# Nanobody designs against an Aha1-like domain

The target is the Activator of Hsp90 ATPase homologue 1/2-like C-terminal domain-containing protein from Eubacteriales.

Target sequence: MKTCVVTATYGCAPNKVWLYMTNPTLNSWNPTVASAEVDLEGMHIVEKNKDGTTTDIHFDKLDKPRRISCTFTRGKIRGAFTAILLGSADSTSLECTLDVEGLGLFAKPQKKLEEYLETLRKVLGD

Starting nanobody, numbered sequentially rather than by an antibody scheme: QVQLQESGGGLVQAGGSLRLSCAASGSNIGDAQVGWYRQAPGKQREFVAISYDDITEYAGSVKGRFTISRDNAKNTVYLQMNSLEPEDTAVYYCNVWYGFSQYWGQGTQVTVSA

Structure prediction before any mutation:
Amino acid sequence: MKTCVVTATYGCAPNKVWLYMTNPTLNSWNPTVASAEVDLEGMHIVEKNKDGTTTDIHFDKLDKPRRISCTFTRGKIRGAFTAILLGSADSTSLECTLDVEGLGLFAKPQKKLEEYLETLRKVLGD
Amino acid sequence: QVQLQESGGGLVQAGGSLRLSCAASGSNIGDAQVGWYRQAPGKQREFVAISYDDITEYAGSVKGRFTISRDNAKNTVYLQMNSLEPEDTAVYYCNVWYGFSQYWGQGTQVTVSA
Repeated sequence: MKTCVVTATYGCAPNKVWLYMTNPTLNSWNPTVASAEVDLEGMHIVEKNKDGTTTDIHFDKLDKPRRISCTFTRGKIRGAFTAILLGSADSTSLECTLDVEGLGLFAKPQKKLEEYLETLRKVLGD
Repeated sequence: QVQLQESGGGLVQAGGSLRLSCAASGSNIGDAQVGWYRQAPGKQREFVAISYDDITEYAGSVKGRFTISRDNAKNTVYLQMNSLEPEDTAVYYCNVWYGFSQYWGQGTQVTVSA
């Protein structure tokens, strides 16, 4: 088990950040994802990644716009992700917690999470 | 049973305008994320516009030319498309996302001639 905590600040309101993080139809901006499909019952997203892998995501708590909580699997990798969003009309403080298992010895999950948050910054126009 | 019906598509000259409508039935769109997406031949469906709470967001290629709006009393979503370009030619789909349930319309064809 490895736990990563990364924070970021964005120049927009929490509900805009929340929207881009939770609506998979906006994920065409994410460079690691080739496509995403949603189970019609909700709560479940399947991402087809450009490297050929598939990520299954299950949301268990969505407290709009403040909190996102989900679990995921990709091959033998599995984990939990929590995001806390606080802010005002022109600022959001985001804290992400990632718990992950099944990583190889040289994996860098904190760096990957930081890269995701930077990609999100670019999409938000920050 | 949620159903979405788009209308308002058609053929228009470059520089022209169209207004698309999406009438929803079977569910109230008041708290939903409502949006417009499009698919040109041979391409993947792409995001155009979304309305959610007090937020509107647009794809960069349509920002300033397209306006999403909604009339919750009529349970209808609109897309006003101005200054149309041939590159806007596509089938336009409305999308409603409420909680974890997502619904799509059947689409309406928009064709912009040079």

All structures and binding outcomes here are computed, and none is measured.

## Design 1: W97F + G99E

In the binder's CDR3, W97 lies against target P24, T25 and V38, while G99 has no steady contact. Predicted affinity increases relative to the starting design, and this becomes the parent, the design that receives the next mutations.

F97 settles against target T22, N23 and P24, and E99 only grazes M43. The smaller ring may fit better where the target's helix turns into a loop, though the two mutations cannot be separated.

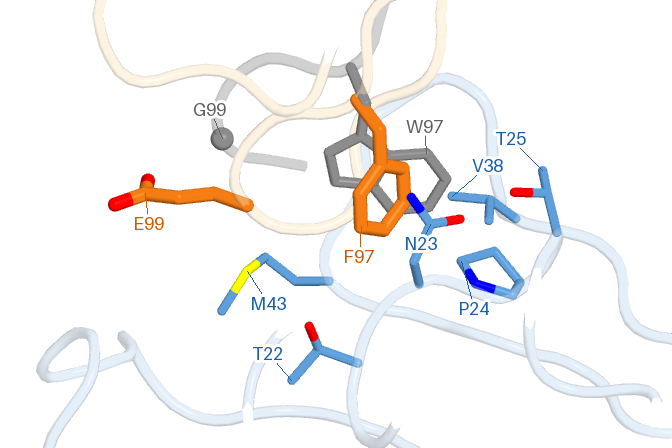
W97F + G99E near target T22 to T25, V38 and M43, with old side chains gray, new ones orange and target residues blue. Only one of the repeated predictions is pictured each time, with dashes for its possible hydrogen bonds; the text goes by what most predictions agree on, which may be fewer bonds.

## Design 2: I50M + D53E + F100N + S101T

In CDR2, I50 touches target L19 and D53 hydrogen-bonds to N15. In CDR3, F100 rests on target T22 and a hydrophobic patch of M43, I45, F59 and L62, while S101 skims V38, E41 and G42. This binder is predicted to grip the target far worse, so the parent stays.

No reliable binding pose emerges. A small polar amide facing the hydrophobic patch is a plausible cause, among four mutations.

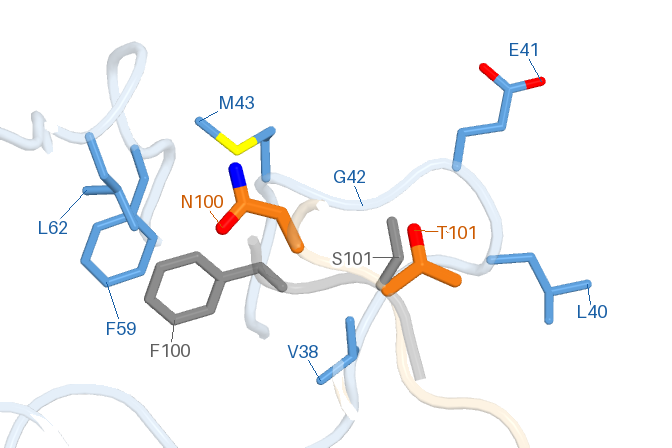
F100N + S101T, drawn on the parent's pose, near target V38, M43, F59 and L62.

## Design 3: I50R + Y52M + E57P + F100Q

Binder I50 and Y52 meet target L19, with Y52 also touching N15 and W18. E57 forms a salt bridge with target K16 and a hydrogen bond with Y20, and F100 covers the patch. The prediction is much reduced binding, and the mutations are dropped.

The complex has no dependable pose. Losing the acid and putting polar groups against hydrophobic surfaces could each be costly.

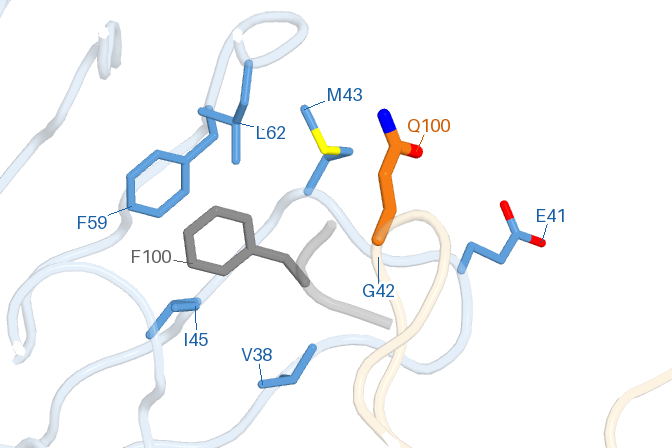
F100Q, drawn on the parent's pose, near target M43, I45, F59 and L62.

## Design 4: S101R

Binder S101 lightly brushes target V38, E41 and G42. In this binder, S101R leaves predicted binding about the same and is not kept.

Arginine reaches the backbone of target E41 with a hydrogen bond. On a loop, such a bond may do little more than replace one to water.

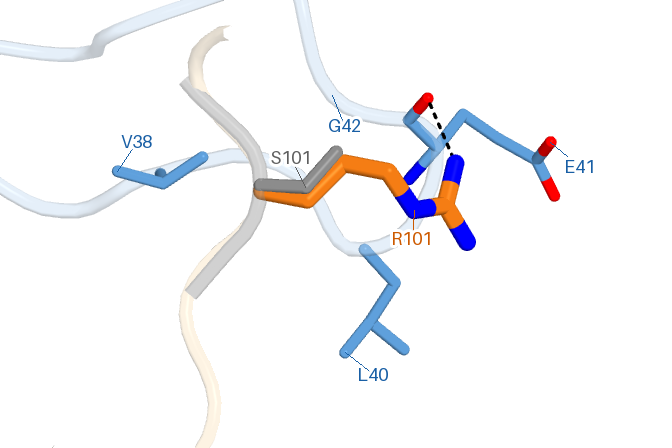
S101R near target V38, L40, E41 and G42.

## Design 5: Q33P + F100L

Q33 in CDR1 touches target L19 and hydrogen-bonds to N23, while F100 sits on the patch. Computed affinity decreases sharply, and the parent stands.

The binder cannot be placed with confidence. Proline gives up the side-chain hydrogen bond and constrains the backbone. Leucine remains hydrophobic, but its shape may also contribute.

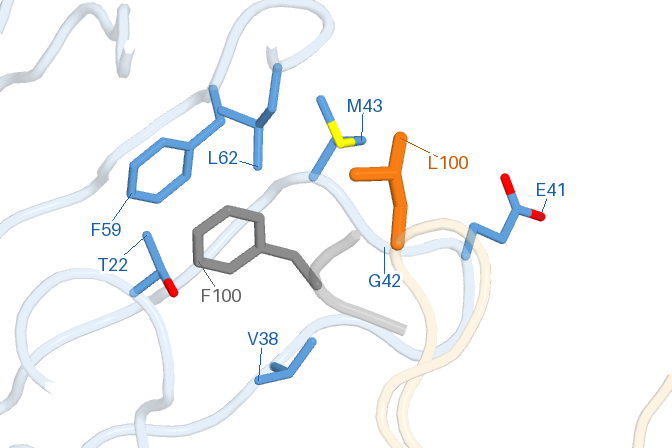
F100L, drawn on the parent's pose, near target T22, M43, F59 and L62.

## Design 6: D53F + E57A + S101A

Binder D53 bonds to target N15, E57 engages K16 and Y20, and S101 has only marginal contact. The modelled grip is far worse, so none of these carries forward.

No convincing pose is found. E57A is the leading suspect, since a methyl group can form neither a salt bridge nor a hydrogen bond.

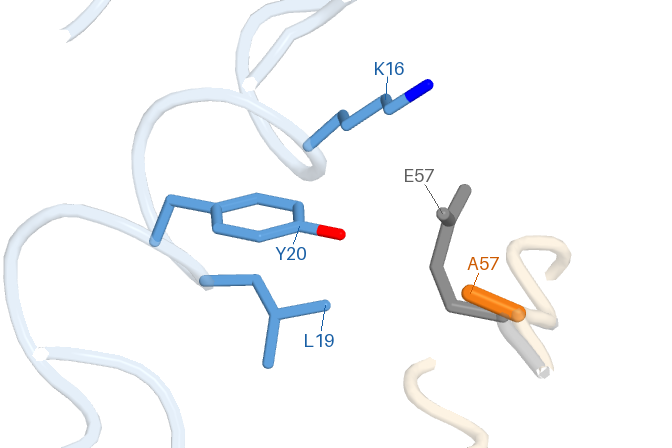
E57A, drawn on the parent's pose, near target K16, L19 and Y20.

## Design 7: D53N + F97T + Q102L

Binder D53 bonds to target N15, F97 lies along T22 to P24, and Q102 grazes T25 and V38. The predicted call is a large reduction in binding, and the design is set aside.

Its placement on the target is uncertain. Threonine offers much less surface than a ring, which may explain the loss, but it is not tested alone.

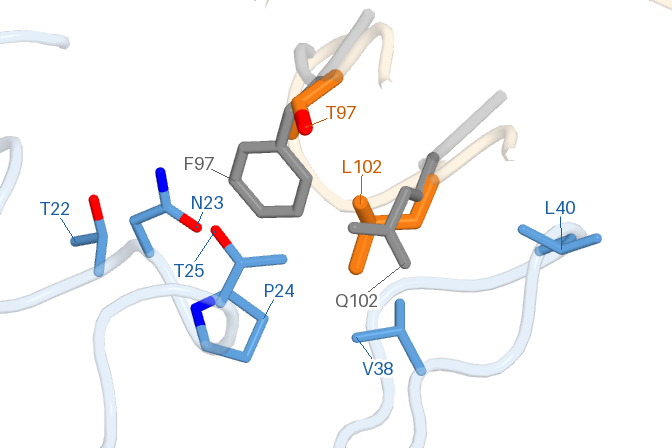
Q102L + F97T, drawn on the parent's pose, near target T22 to T25 and V38.

## Design 8: I29T + Y52F + F100I

I29 in CDR1 has no steady contact. Y52 lies against target N15, W18 and L19, and F100 covers T22 and the patch. Together these mutations boost predicted binding and give a new parent.

I100 leaves target T22, keeps the patch and adds a backbone-to-backbone hydrogen bond with M43. F52 keeps its helix contacts and also touches target K64, while T29 stays off the interface. The compact isoleucine may let the two backbones approach, although credit belongs to the set.

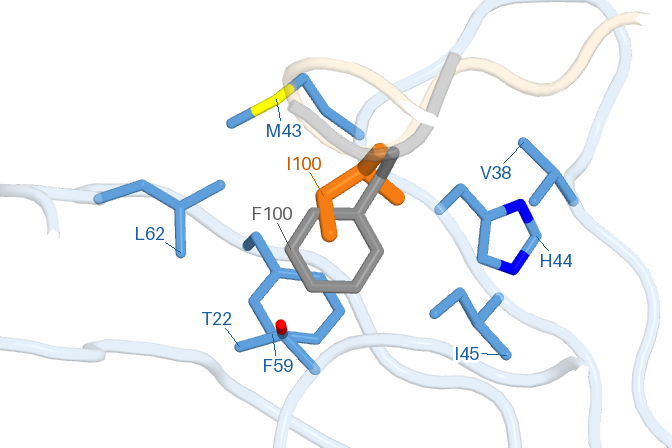
F100I near target T22, M43, I45, F59 and L62.

## Design 9: S101R

Binder S101, now next to I100, skims target V38 and G42. Predicted affinity increases, and R101 joins the parent.

Arginine again bonds to the backbone of target E41, and this time also lies against G42. The same mutation is neutral in design 4, so its value appears to depend on context, perhaps on how I100 positions CDR3.

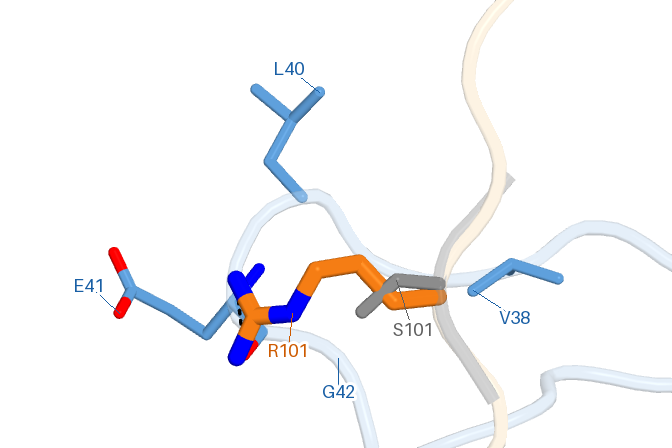
S101R beside target V38 and L40 to G42.

## Design 10: F97R

Binder F97 rests along target T22, N23 and P24. With F97R, the binder is expected to grip worse, so phenylalanine stays.

R97 bonds to the backbone of target T22 and touches N23, but loses P24. The backbone bond from binder I100 to target M43 also disappears. A new hydrogen bond apparently cannot replace the fit of a ring against proline.

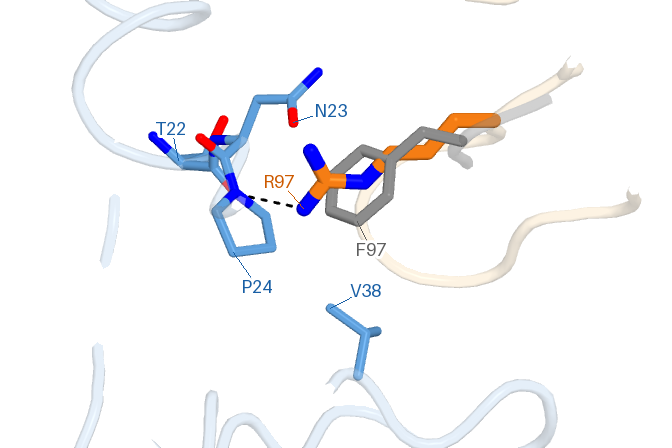
F97R near target T22, N23, P24 and V38.

## Design 11: D53Y

Binder D53 hydrogen-bonds to target N15 and forms a salt bridge with K64. The prediction is enhanced binding, and Y53 is carried forward.

Tyrosine only brushes those residues, while binder Q33 gains a hydrogen bond to target T22. The contacts do not readily explain the gain, but the aspartate's polar bonds are evidently dispensable here.

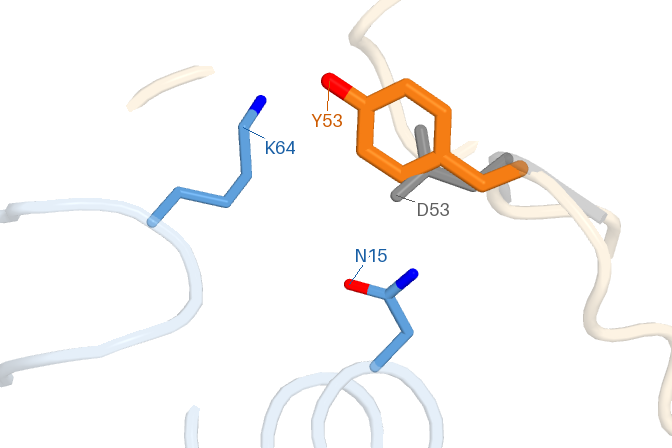
D53Y near target N15 and K64.

## Design 12: D31M + F52M + Y53F + I55R

D31 in CDR1 makes a backbone hydrogen bond to target K64. F52 touches target N15, W18 and K64, Y53 grazes N15 and K64, and I55 lies against N15 and K16. These mutations greatly reduce computed binding and are discarded.

No trustworthy pose results. R55 would put positive charge beside target K16, and M52 removes a ring from the helix face. Either could contribute.

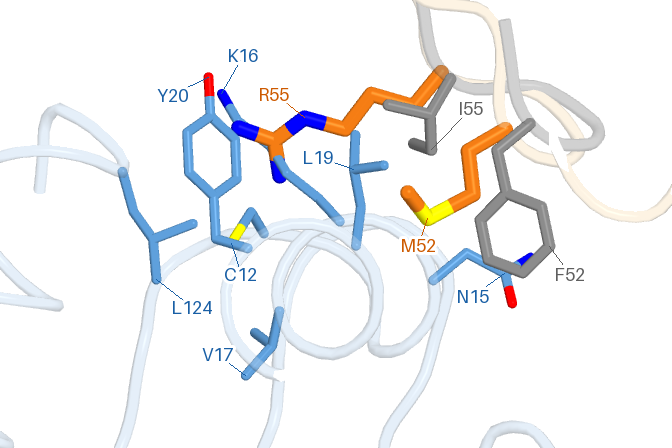
F52M + I55R, drawn on the parent's pose, near target N15, K16, L19 and Y20.

## Design 13: D54E + I55V + Y98R + Q102L

Binder D54 bonds to target N15, I55 touches N15 and K16, Y98 brushes K64, and Q102 meets V38. Modelled affinity increases, and all four mutations enter the parent.

E54 keeps the bond and also rests against target N15, V55 keeps its contacts, and R98 has no steady partner. L102 spans target T25 and V38, a reasonable site for a nonpolar side chain. Binder D31 gains a salt bridge to target K64, I50 reaches L26, and F52 meets L19. The benefit may be spread across these small adjustments.

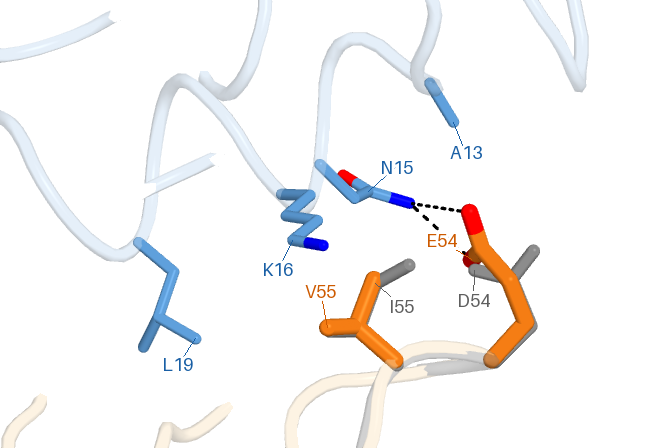
I55V + D54E near target A13, N15, K16 and L19.

## Design 14: I50L + E57Y

Binder I50 touches target L19 and L26, and E57 bonds to K16 and Y20. The predicted grip is far worse, leaving the parent in place.

There is no well-defined pose. Tyrosine cannot supply the salt bridge, which seems a likelier cause than the conservative I50L.

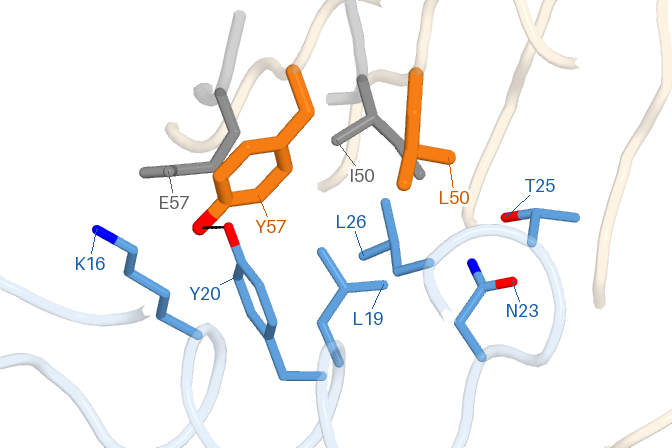
E57Y + I50L near target K16, L19, Y20 and L26.

## Design 15: E57R

Binder E57 pairs with target K16 and accepts a hydrogen bond from Y20. The predicted call is severely reduced binding, and glutamate stays.

This mutation alone leaves no credible pose. Arginine probably turns attraction to target K16 into repulsion. The proline, alanine and tyrosine designs also fit a need for an acid here.

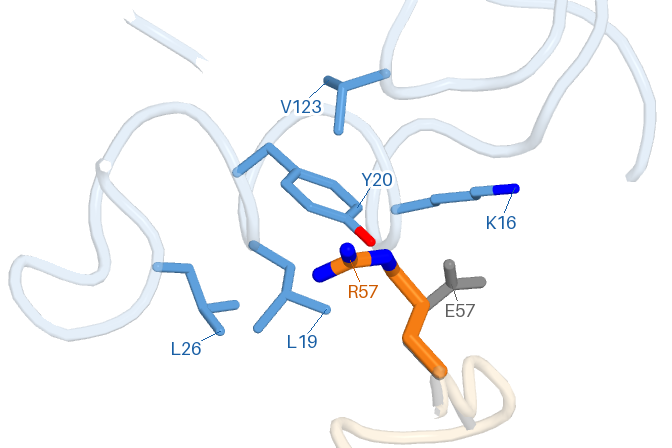
E57R, drawn on the parent's pose, near target K16, L19 and Y20.

## Design 16: D31W + Y53N + F97N + I100V

Binder D31 has a salt bridge and a backbone bond to target K64, and Y53 touches N15. F97 lines target T22 to P24, and I100 occupies the patch. The set strongly reduces predicted binding and is not adopted.

W31 keeps only the backbone bond, and N53 bonds to target N15. N97 has just faint contact, while V100 gains target V38 but no longer packs against M43 or L62. Thinner packing and the missing salt bridge probably outweigh the additions.

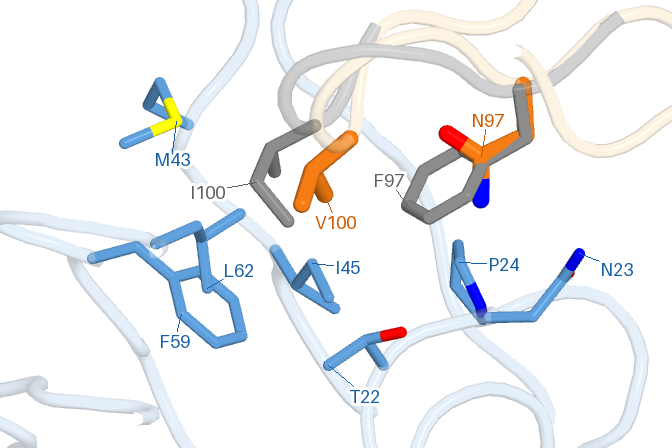
I100V + F97N near target T22 to P24, M43, I45, F59 and L62.

## Design 17: E54T + F97L + E99Q + L102K

Binder E54 bonds to target N15, F97 lines T22 to P24, E99 grazes M43 and K64, and L102 covers T25 and V38. Computed affinity decreases steeply, and the parent is retained.

T54 loses steady contact, L97 misses target T22, and Q99 and K102 only skim the surface. Binder I100 gains target G42 and H44 but loses its backbone bond to M43. Several loosened contacts may add up.

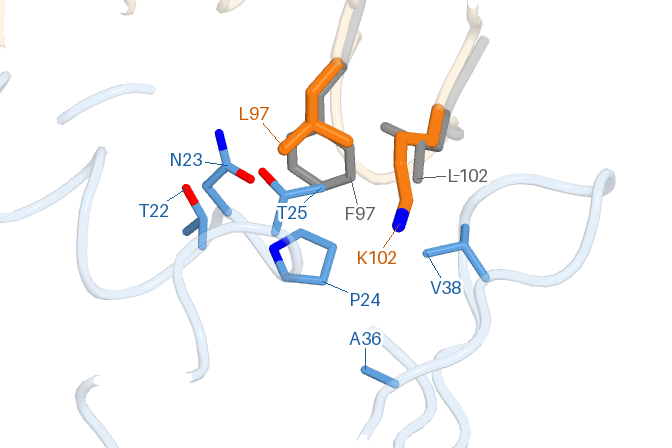
F97L + L102K near target T22 to T25, A36 and V38.

## Design 18: I50V + Y53W + I100L + L102K

Binder I50 meets target L19 and L26, Y53 touches N15, I100 fills the patch, and L102 covers T25 and V38. This binder is predicted to grip far worse, and the mutations are not kept.

W53 extends to target K64 and P65, but V50 loses L26 and K102 loses T25. L100 gives up target I45 and the backbone bond to M43. With design 5, this suggests that shape matters at binder position 100, though leucine is never tried alone.

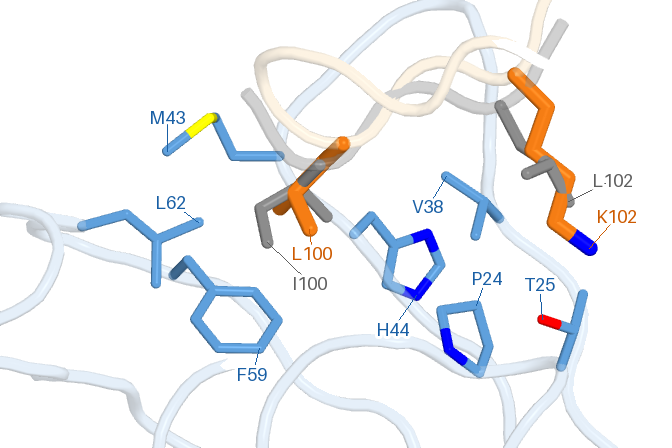
I100L + L102K near target T25, V38, M43, F59 and L62.

## The final design

Design 13 is the best overall, with a confidently modelled interface and far better predicted binding than the start. It carries I29T + Y52F + D53Y + D54E + I55V + W97F + Y98R + G99E + F100I + S101R + Q102L.

Final sequence: QVQLQESGGGLVQAGGSLRLSCAASGSNTGDAQVGWYRQAPGKQREFVAISFYEVTEYAGSVKGRFTISRDNAKNTVYLQMNSLEPEDTAVYYCNVFREIRLYWGQGTQVTVSA

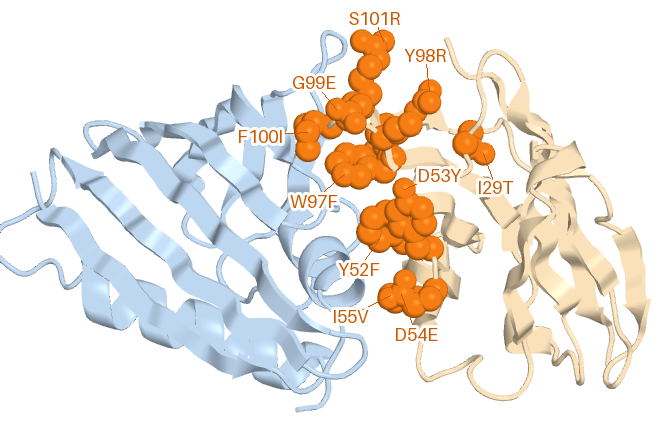
The final complex, with the target pale blue, the binder pale orange and side chains that differ from the start as orange spheres.

## What this target wants

Along the target's helix, the predictions favor an acid at binder 57, facing K16 and Y20, and nonpolar side chains at 50, 52 and 55. In the best design, binder Q33 bonds to target T22 and N23, D31 pairs with K64, and E54 bonds to N15. Framework Y37 and F47 meet target T25 and L26, but are never varied.

In CDR3, they favor phenylalanine at 97 against target T22 to P24, and isoleucine at 100 on M43, I45, F59 and L62. Leucine at 102 appears to suit target T25 and V38. Single mutations support tyrosine at binder 53 and, in the later background, arginine at 101.

The clearest predicted liabilities are arginine at binder 57 or 97. Combined mutations also argue, less firmly, against any loss of the acid at 57, small or polar residues at 97, anything polar at 100, leucine or valine there, and lysine at 102.